# Designing a nanobody against Campylobacter jejuni peptide deformylase

The chosen site on peptide deformylase from Campylobacter jejuni posed a problem of mixed chemistry. The target's aromatic F63, F102, F103 and F131 shared the surface with an acidic loop (D64, E65, D67) and with helical lysines (K156, K159, K167). A binder had to bury greasy rings without stranding the charges around them.

Target sequence: MVRKIITYPNPRLFLNSEIVNKFDTELHTLLDDMYETMIASNGVGLAAIQVDIPLRVLLVNIFDENDEQKKEDLLEIINPEIIPLDEEMITCTEGCLSVPDFFEEVKRYNHILLKYQDRFGEFKELEAKGFLAVAIQHENDHLNGHLFIEKISFAKRQKFDKEFKKKKKNHKKEK

Starting nanobody: EVQLVESGGGLVQAGGSLRLSCVASGITSSRGMMAWYRQPPGNERDWVATIIGDRPYYADSVKGRFTVSRDNAKNTLYLQMNSLEPEDTATYYCWDAYYLIWGQGTLVTVSS

A model of the two together, with the target as the first chain:
């Protein structure tokens, strides 16, 4: 089932998400719904808080070499821990389903070790680089109540805030 | 080796139009996520437009004036720029998500 995505400035986006202790059918339903929601919204990642569930659950499903987003490449990531493997940084364009119609460049670690659990509670590790590493870090920030707009330059954040106020004002006028 | 090469920049008067091209060489396909950025003189690089699959997204400052599109058969990303203003003067760069590369840029100068 496609779920409603909550958007900035909804205060629930800033919650610190809770550890998952039960790996049951309710969690599996959430994961399946999150996948449907992410795909329906043309996303490459989604955190559970973005569908108003403050659990440490996220999905990542980036495009492959052939520009295909295959379900077999889907990562279901529960209770993640991210460890940078070096200090190399990479700048990527980021966007967010909870901050619609806005993209900007953000700097993140290029090389990480991800420790997590799958939908059955089994412990997994994944070494990630590049856009995959960026996507994992982006979604993990949601679990800690952070949006990518917190990581753009001061000047770009001021532009965003000004344009956001303008959009909100124009929306009222349309009524 | 994969490279992005921008072209189509130049000098244009305010109100004019330009079409930028970004050709990806050394690959067979780049149809995932690509973006256009611009760097005005003496300023940091700003987002202009993103395309994911065939769905475009635009910065508010260019919405309605610029159109991003691509020709997957030619591995080419386009930026059609209409109603150009002096504030659009910048070096324009393309970016590719899969290869994590930037082009070298093409200069656009809009005169009053």
């Amino acid at each position: 089932m496609v779920r409603k995505i909550i958007t900035y400035p909804n205060p629930r986006l800033f919650l610190n998400s809770e550890i998952v202790n039960k790996f049951d059918t309710e969690l599996h339903t959430l994961l399946d719904d999150m996948y449907e929601t992410m795909i329906a919204s043309n996303g490459v990642g989604l955190a559970a808080i973005q569908v108003d569930i403050p659990l440490r659950v996220l999905l990542v499903n980036i495009f492959d070499e052939n520009d295909e987003q295959k379900k077999e490449d889907l990562l279901e990531i529960i209770n993640p821990e991210i460890i940078p493997l070096d200090e190399e940084m990479i700048t990527c364009t980021e966007g967010c389903l909870s901050v619609p119609d806005f993209f900007e460049e953000v700097k993140r670690y290029n090389h990480i070790l991800l420790k997590y659990q799958d939908r059955f509670g089994e412990f997994k590790e994944l070494e990630a680089k590049g856009f995959l590493a960026v996507a994992i870090q982006h979604e993990n920030d949601h679990l800690n109540g952070h949006l990518f707009i917190e990581k753009i330059s001061f000047a770009k954040r001021q532009k965003f805030d000004k344009e956001f106020k303008k959009k909100k004002k124009n929306h009222k006028k349309e009524k | 080796e994969v490279q992005l090469v921008e072209s189509g920049g130049g000098l244009v008067q305010a109100g004019g139009s330009l079409r930028l091209s970004c050709v990806a060489s050394g690959i067979t396909s780049s149809r995932g996520m690509m973006a256009w950025y611009r760097q005005p003189p003496g300023n940091e690089r700003d987002w202009v437009a993103t395309i994911i699959g065939d769905r475009p997204y635009y910065a508010d400052s260019v919405k309605g004036r610029f159109t991003v599109s691509r020709d997957n058969a030619k591995n080419t990303l386009y930026l059609q720029m209409n109603s150009l203003e002096p504030e659009d003067t910048a070096t324009y760069y393309c970016w590719d998500a899969y290869y994590l590369i930037w082009g070298q840029g093409t200069l656009v100068t809009v005169s009053s």

Residues are numbered sequentially along each chain, not by an antibody scheme, and every edit refers to the binder. All structures and outcomes here came from a predictive model, and real binding may differ.

## A to Q at position 97

In CDR3, A97 rested against the target's F131. The edit was predicted to be harmless but no improvement, and was not kept. Q97 still touched F131 and hydrogen-bonded to the target's T93 backbone, but three packing contacts elsewhere disappeared, perhaps cancelling the gain.

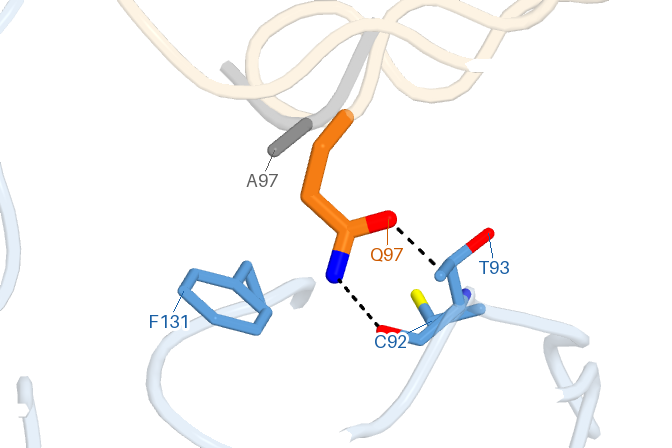
A to Q at position 97, with the old side chain gray, the new one orange and target C92, T93 and F131 blue. Dashes in these pictures mark polar contacts in a single prediction; the discussion ignores those that don't recur across predictions.

## T to Y at position 50

T50, in CDR2, was one of several binder residues surrounding the target's F103. The calculation strongly disfavored tyrosine and gave no reliable complex. A large ring probably could not fit this crowded spot.

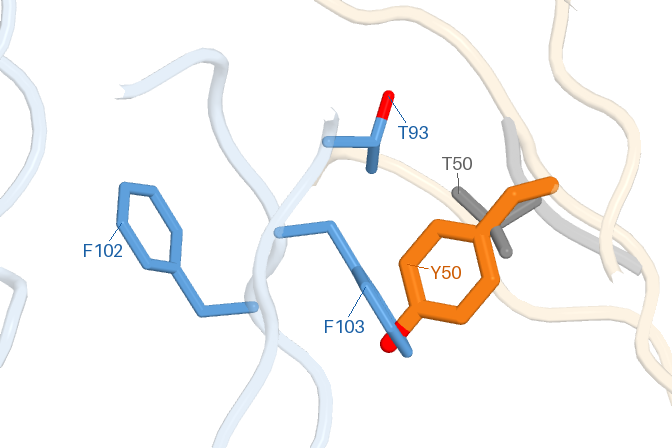
T to Y at position 50, overlaid on the earlier pose, with target T93, F102 and F103.

## A to D at position 97

This edit also replaced the alanine beside the target's F131. The predicted effect was strongly negative, and the binder's placement became uncertain. Unlike neutral glutamine, aspartate would bring a charge to an aromatic surface near an acidic loop, a likely poor match.

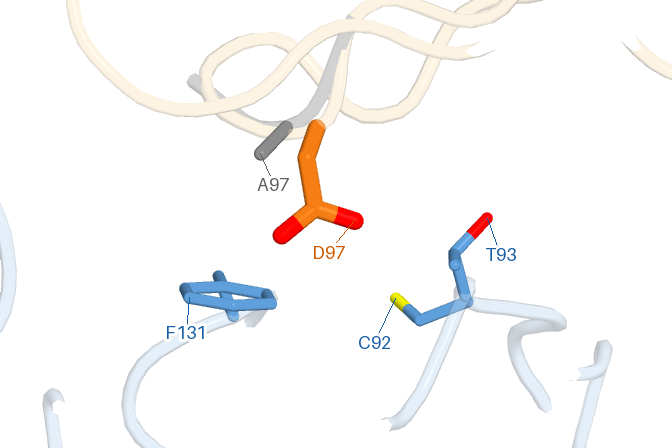
A to D at position 97, overlaid on the earlier pose, with target C92, T93 and F131.

## Y to K at position 57

Y57 of CDR2 lay against the target's F103. Lysine was expected to hurt badly, and no dependable pose emerged. A flexible, charged chain presumably covered F103 less well than a flat ring.

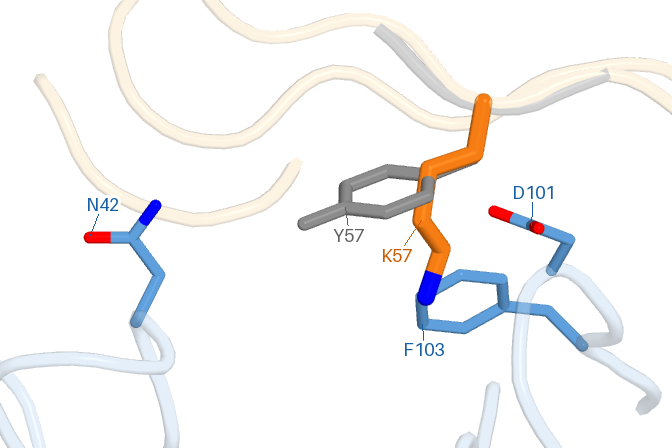
Y to K at position 57, overlaid on the earlier pose, with target N42, D101 and F103.

## I to F at position 52

I52, also in CDR2, touched both F63 and F103 of the target. Phenylalanine was predicted to diminish binding sharply, leaving the pose in doubt. Although hydrophobic, it may have been the wrong shape for the space between them.

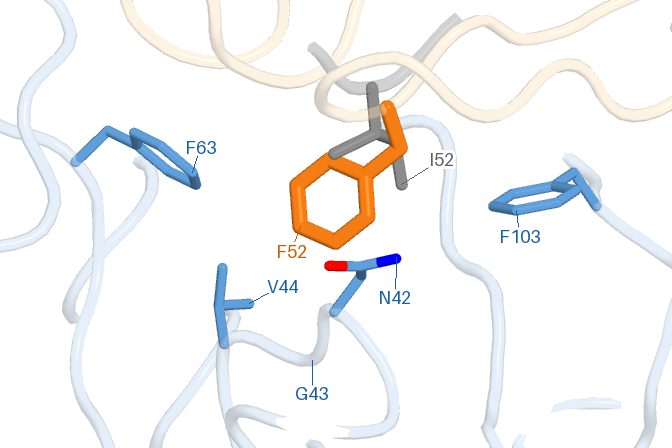
I to F at position 52, with target N42, F63 and F103.

## R to K at position 31, A to Q at position 97 and L to V at position 100

The backbone of R31, in CDR1, hydrogen-bonded to the target's D67. In CDR3, A97 touched target F131, and L100 touched I90, G130 and F131. Together the edits were predicted to be helpful, and this became the best design so far.

K31 leaned on D67, Q97 kept F131 and bonded to the F63 backbone, and V100 added target C92 to leucine's contacts. A closer fit was plausible, but no single edit could be credited, and Q97 alone had made little difference.

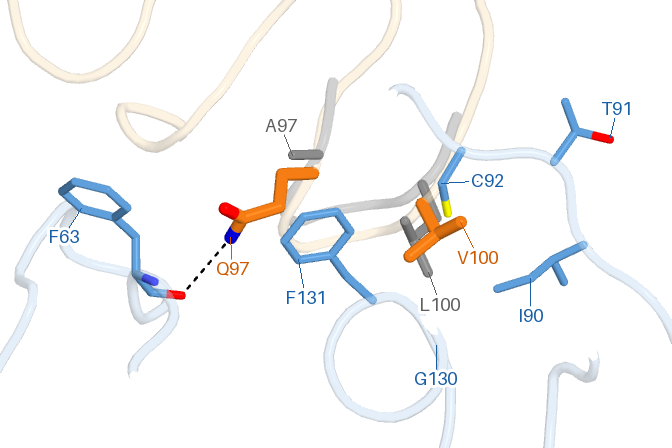
L to V at position 100 and A to Q at position 97, with target F63, I90, C92 and F131.

## T to R at position 50, R to S at position 55 and Y to V at position 58

Within CDR2, T50 contacted the target's F103, R55 rested on N42, and Y58 grazed D101. Against the new best design so far, the combination was heavily disfavored by the calculation, with no trustworthy pose. Arginine may have crowded position 50, as suspected for tyrosine, but the three effects could not be separated.

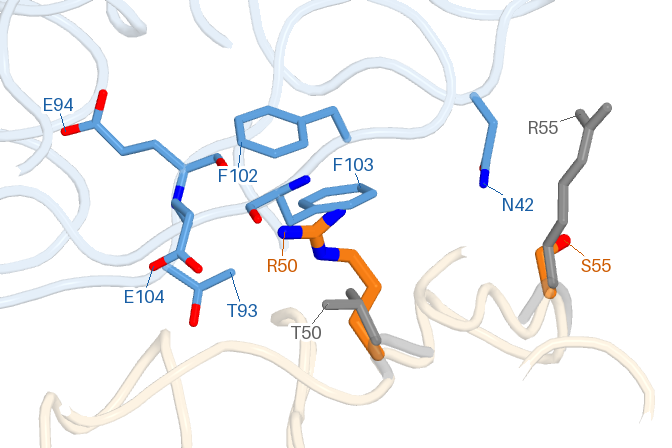
T to R at position 50 and R to S at position 55, overlaid on the earlier pose, with target N42, F103 and E104.

## Q to Y at position 97

Q97 touched the target's F131 and bonded to the F63 backbone. The predicted effect of tyrosine was negative. Y97 preserved both interactions and added packing on F63, while binder K31 gained a backbone bond to D67. These contacts did not explain the decline.

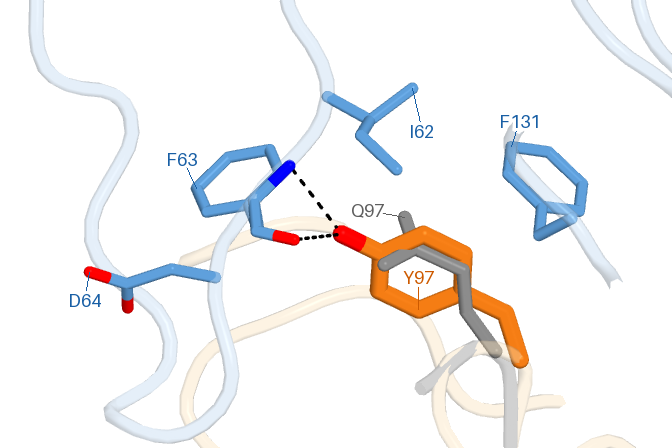
Q to Y at position 97, with target F63, D64 and F131.

## I to A at position 52

I52 still lay against the target's F63 and F103. Alanine was expected to hurt greatly, and the model could not settle on a complex. With larger and smaller side chains both disfavored, this position seemed to need isoleucine's particular fit.

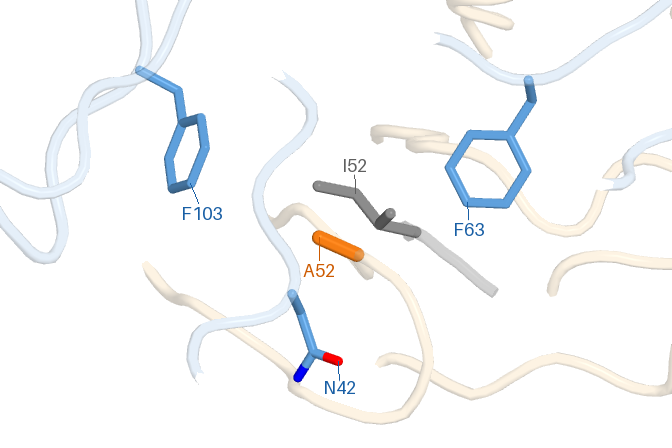
I to A at position 52, with target N42, F63 and F103.

## Y to N at position 98

Y98, in CDR3, rested on the target's D64 and E65 and hydrogen-bonded to E65. The predicted effect was neutral, so tyrosine stayed. N98 bonded to D67 and the D64 backbone instead, suggesting that other polar contacts could substitute for the ring's.

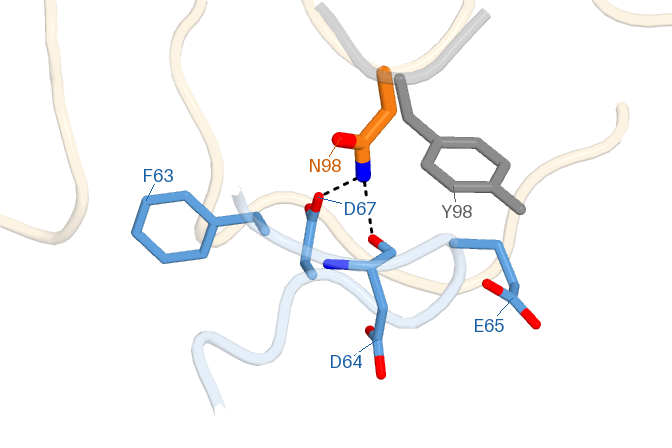
Y to N at position 98, with target D64, E65 and D67.

## K to G at position 31

K31 lay against the target's D67. Glycine was predicted to be very harmful and yielded no credible pose. Removing the side chain took away a positive charge beside the acidic loop and may also have loosened CDR1.

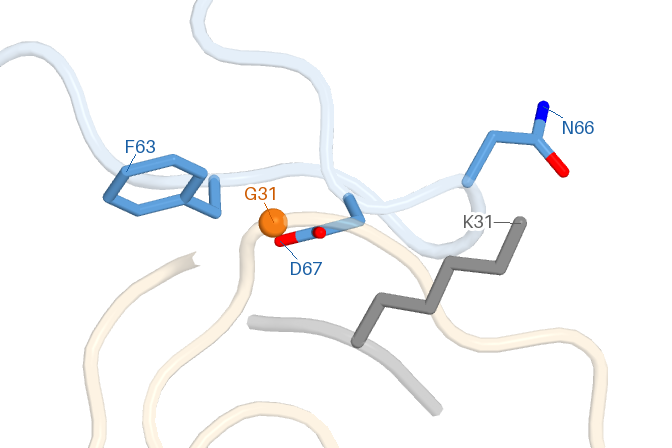
K to G at position 31, overlaid on the earlier pose, with target F63, N66 and D67.

## S to K at position 30

S30, in CDR1, had no consistent contact with the target. Lysine was predicted to boost binding greatly, and this became the best design so far.

The backbones of K30 and K31 and the neighboring S29 now all hydrogen-bonded to the target's D67, and K31 also reached F63. Binder G32 lost its bond to D67, and two CDR3 packing contacts disappeared. Since K30 bonded through its backbone, its side chain probably acted indirectly, by repositioning the loop or attracting the acidic surface.

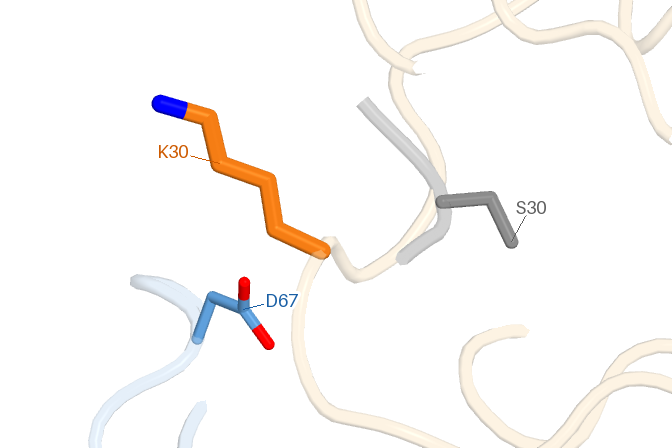
S to K at position 30, with the old binder overlaid on the new pose, beside target D67.

## G to Y at position 32

G32 now only brushed the target's D67. The calculation disfavored tyrosine. Y32 packed against target F63 and bonded to its backbone, but binder K31 lost its bond to D67. Glycine may have allowed a loop shape worth more than the added contacts.

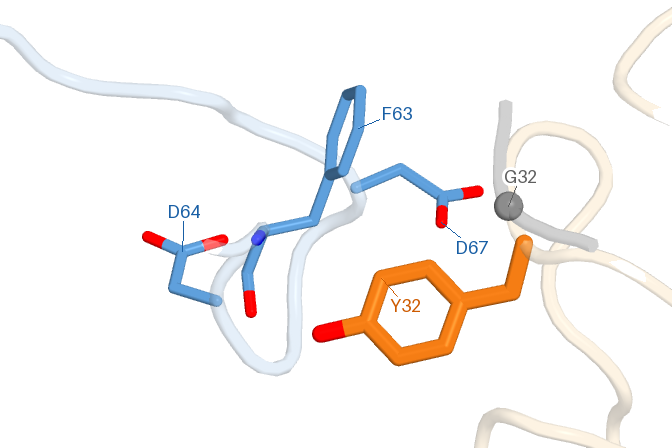
G to Y at position 32, with target F63, D64 and D67.

## A to H at position 35, Q to V at position 97 and Y to H at position 98

A35 grazed the target's T93, Q97 touched F131, and Y98 rested on E65 and bonded to its backbone. The predicted effect was strongly negative. H35 pressed on T93 and V97 kept F131, but H98 scarcely reached E65. Binder M33 lost T93 and F103, and S29 lost D67. Histidine at 35 might have displaced M33, though no edit was isolated.

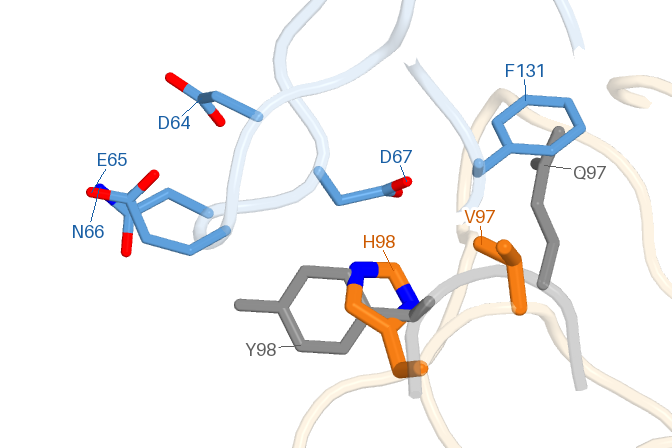
Y to H at position 98 and Q to V at position 97, with target E65, D67 and F131.

## A to S at position 35

Here the alanine grazing the target's T93 was changed alone. Even this small edit was predicted to be very harmful. S35 touched T93 just as lightly, while binder S29 lost D67 and binder W102 lost T91 and E105. Position 35 points into a typical nanobody's core, where a hydroxyl might disturb the fold.

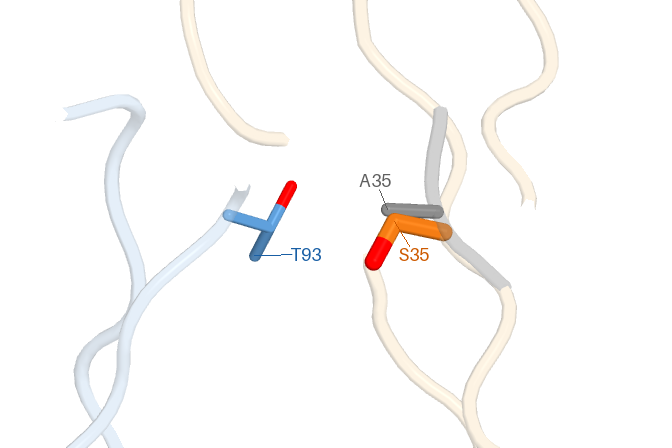
A to S at position 35, with target T93.

## S to Y at position 29

S29 hydrogen-bonded to the target's D67. Tyrosine was expected neither to help nor to hurt, and was not kept. Y29 hardly touched D67, but binder G32 regained its backbone bond there, perhaps compensating. Binder W102 again lost its contacts, so those losses alone probably did not explain the previous design's decline.

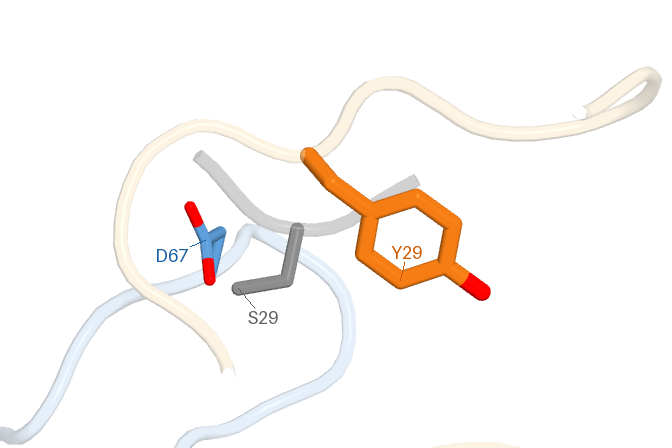
S to Y at position 29, with target D67.

## K to Y at position 31

K31 packed against the target's F63 and D67, with a backbone bond to D67. Tyrosine was predicted to diminish binding substantially. Y31 made only glancing contact with D67, and binder S29 lost its bond, although G32 regained one. Together with the glycine result, this suggested a need for a long, positive side chain.

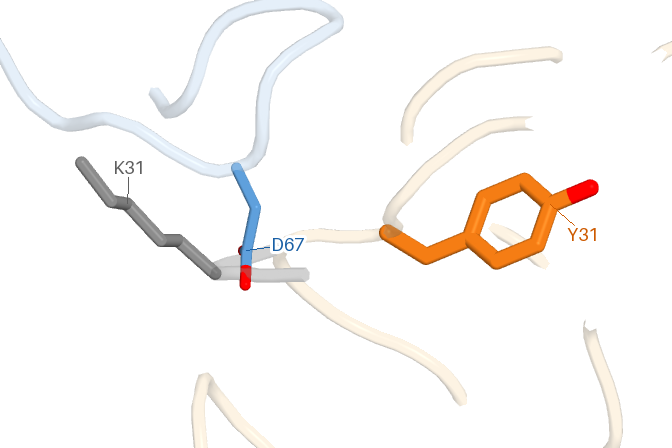
K to Y at position 31, with the old binder overlaid on the new pose, beside target D67.

## Y to R at position 98

Y98 rested on the target's E65 and bonded to its backbone. Arginine was expected to help, and the edit was kept. R98 made the same contacts, while binder V100 regained C92 and S29 lost D67. No salt bridge appeared, so general attraction to the acidic loop was a likely explanation.

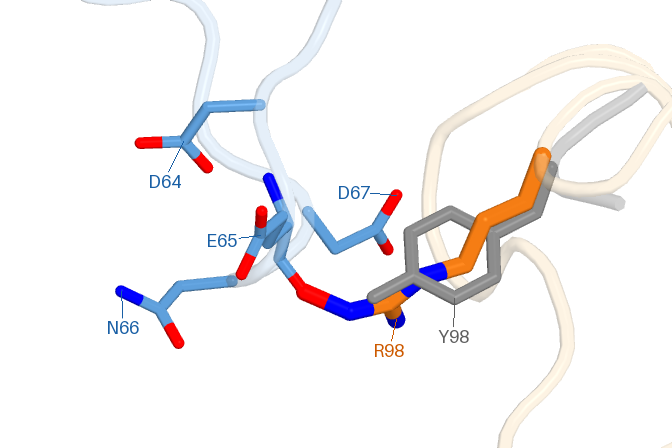
Y to R at position 98, with target D64, E65 and D67.

## What the predictions favored

This last design was the best overall. It carried K30, K31, Q97, R98 and V100, had a confidently modelled interface, and was predicted to bind far better than the starting nanobody.

Final sequence: EVQLVESGGGLVQAGGSLRLSCVASGITSKKGMMAWYRQPPGNERDWVATIIGDRPYYADSVKGRFTVSRDNAKNTLYLQMNSLEPEDTATYYCWDQRYVIWGQGTLVTVSS

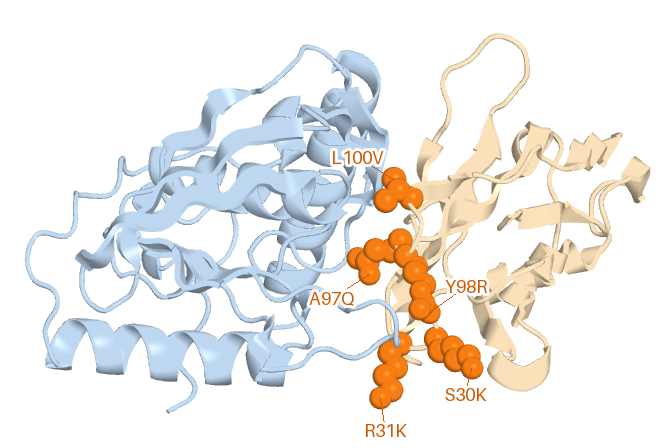
The final complex, with the target pale blue, the binder pale orange and the changed side chains as orange spheres.

The predictions favored positive side chains at binder positions 30, 31 and 98, facing the target's acidic loop, with CDR1 backbone bonds to D67. Around target F103, they favored keeping compact T50, branched I52 and aromatic Y57, alongside M33 and W47. Near target F131, position 97 accepted alanine or glutamine, while V100 and W95 covered I90, C92 and T93 between them.

The framework also carried the interface, although its contacts went untested. Binder Y37, R45 and W47 held the target's E104 and E105 strand, and D60 paired with K167.

The calculations argued against aspartate or tyrosine at 97, glycine or tyrosine at 31, bulk at 32 or 50, resizing I52, lysine at 57 and even serine at 35. Extra contacts alone did not ensure a better prediction; this target appeared to want a close fit around its rings and positive charge beside its acidic loop.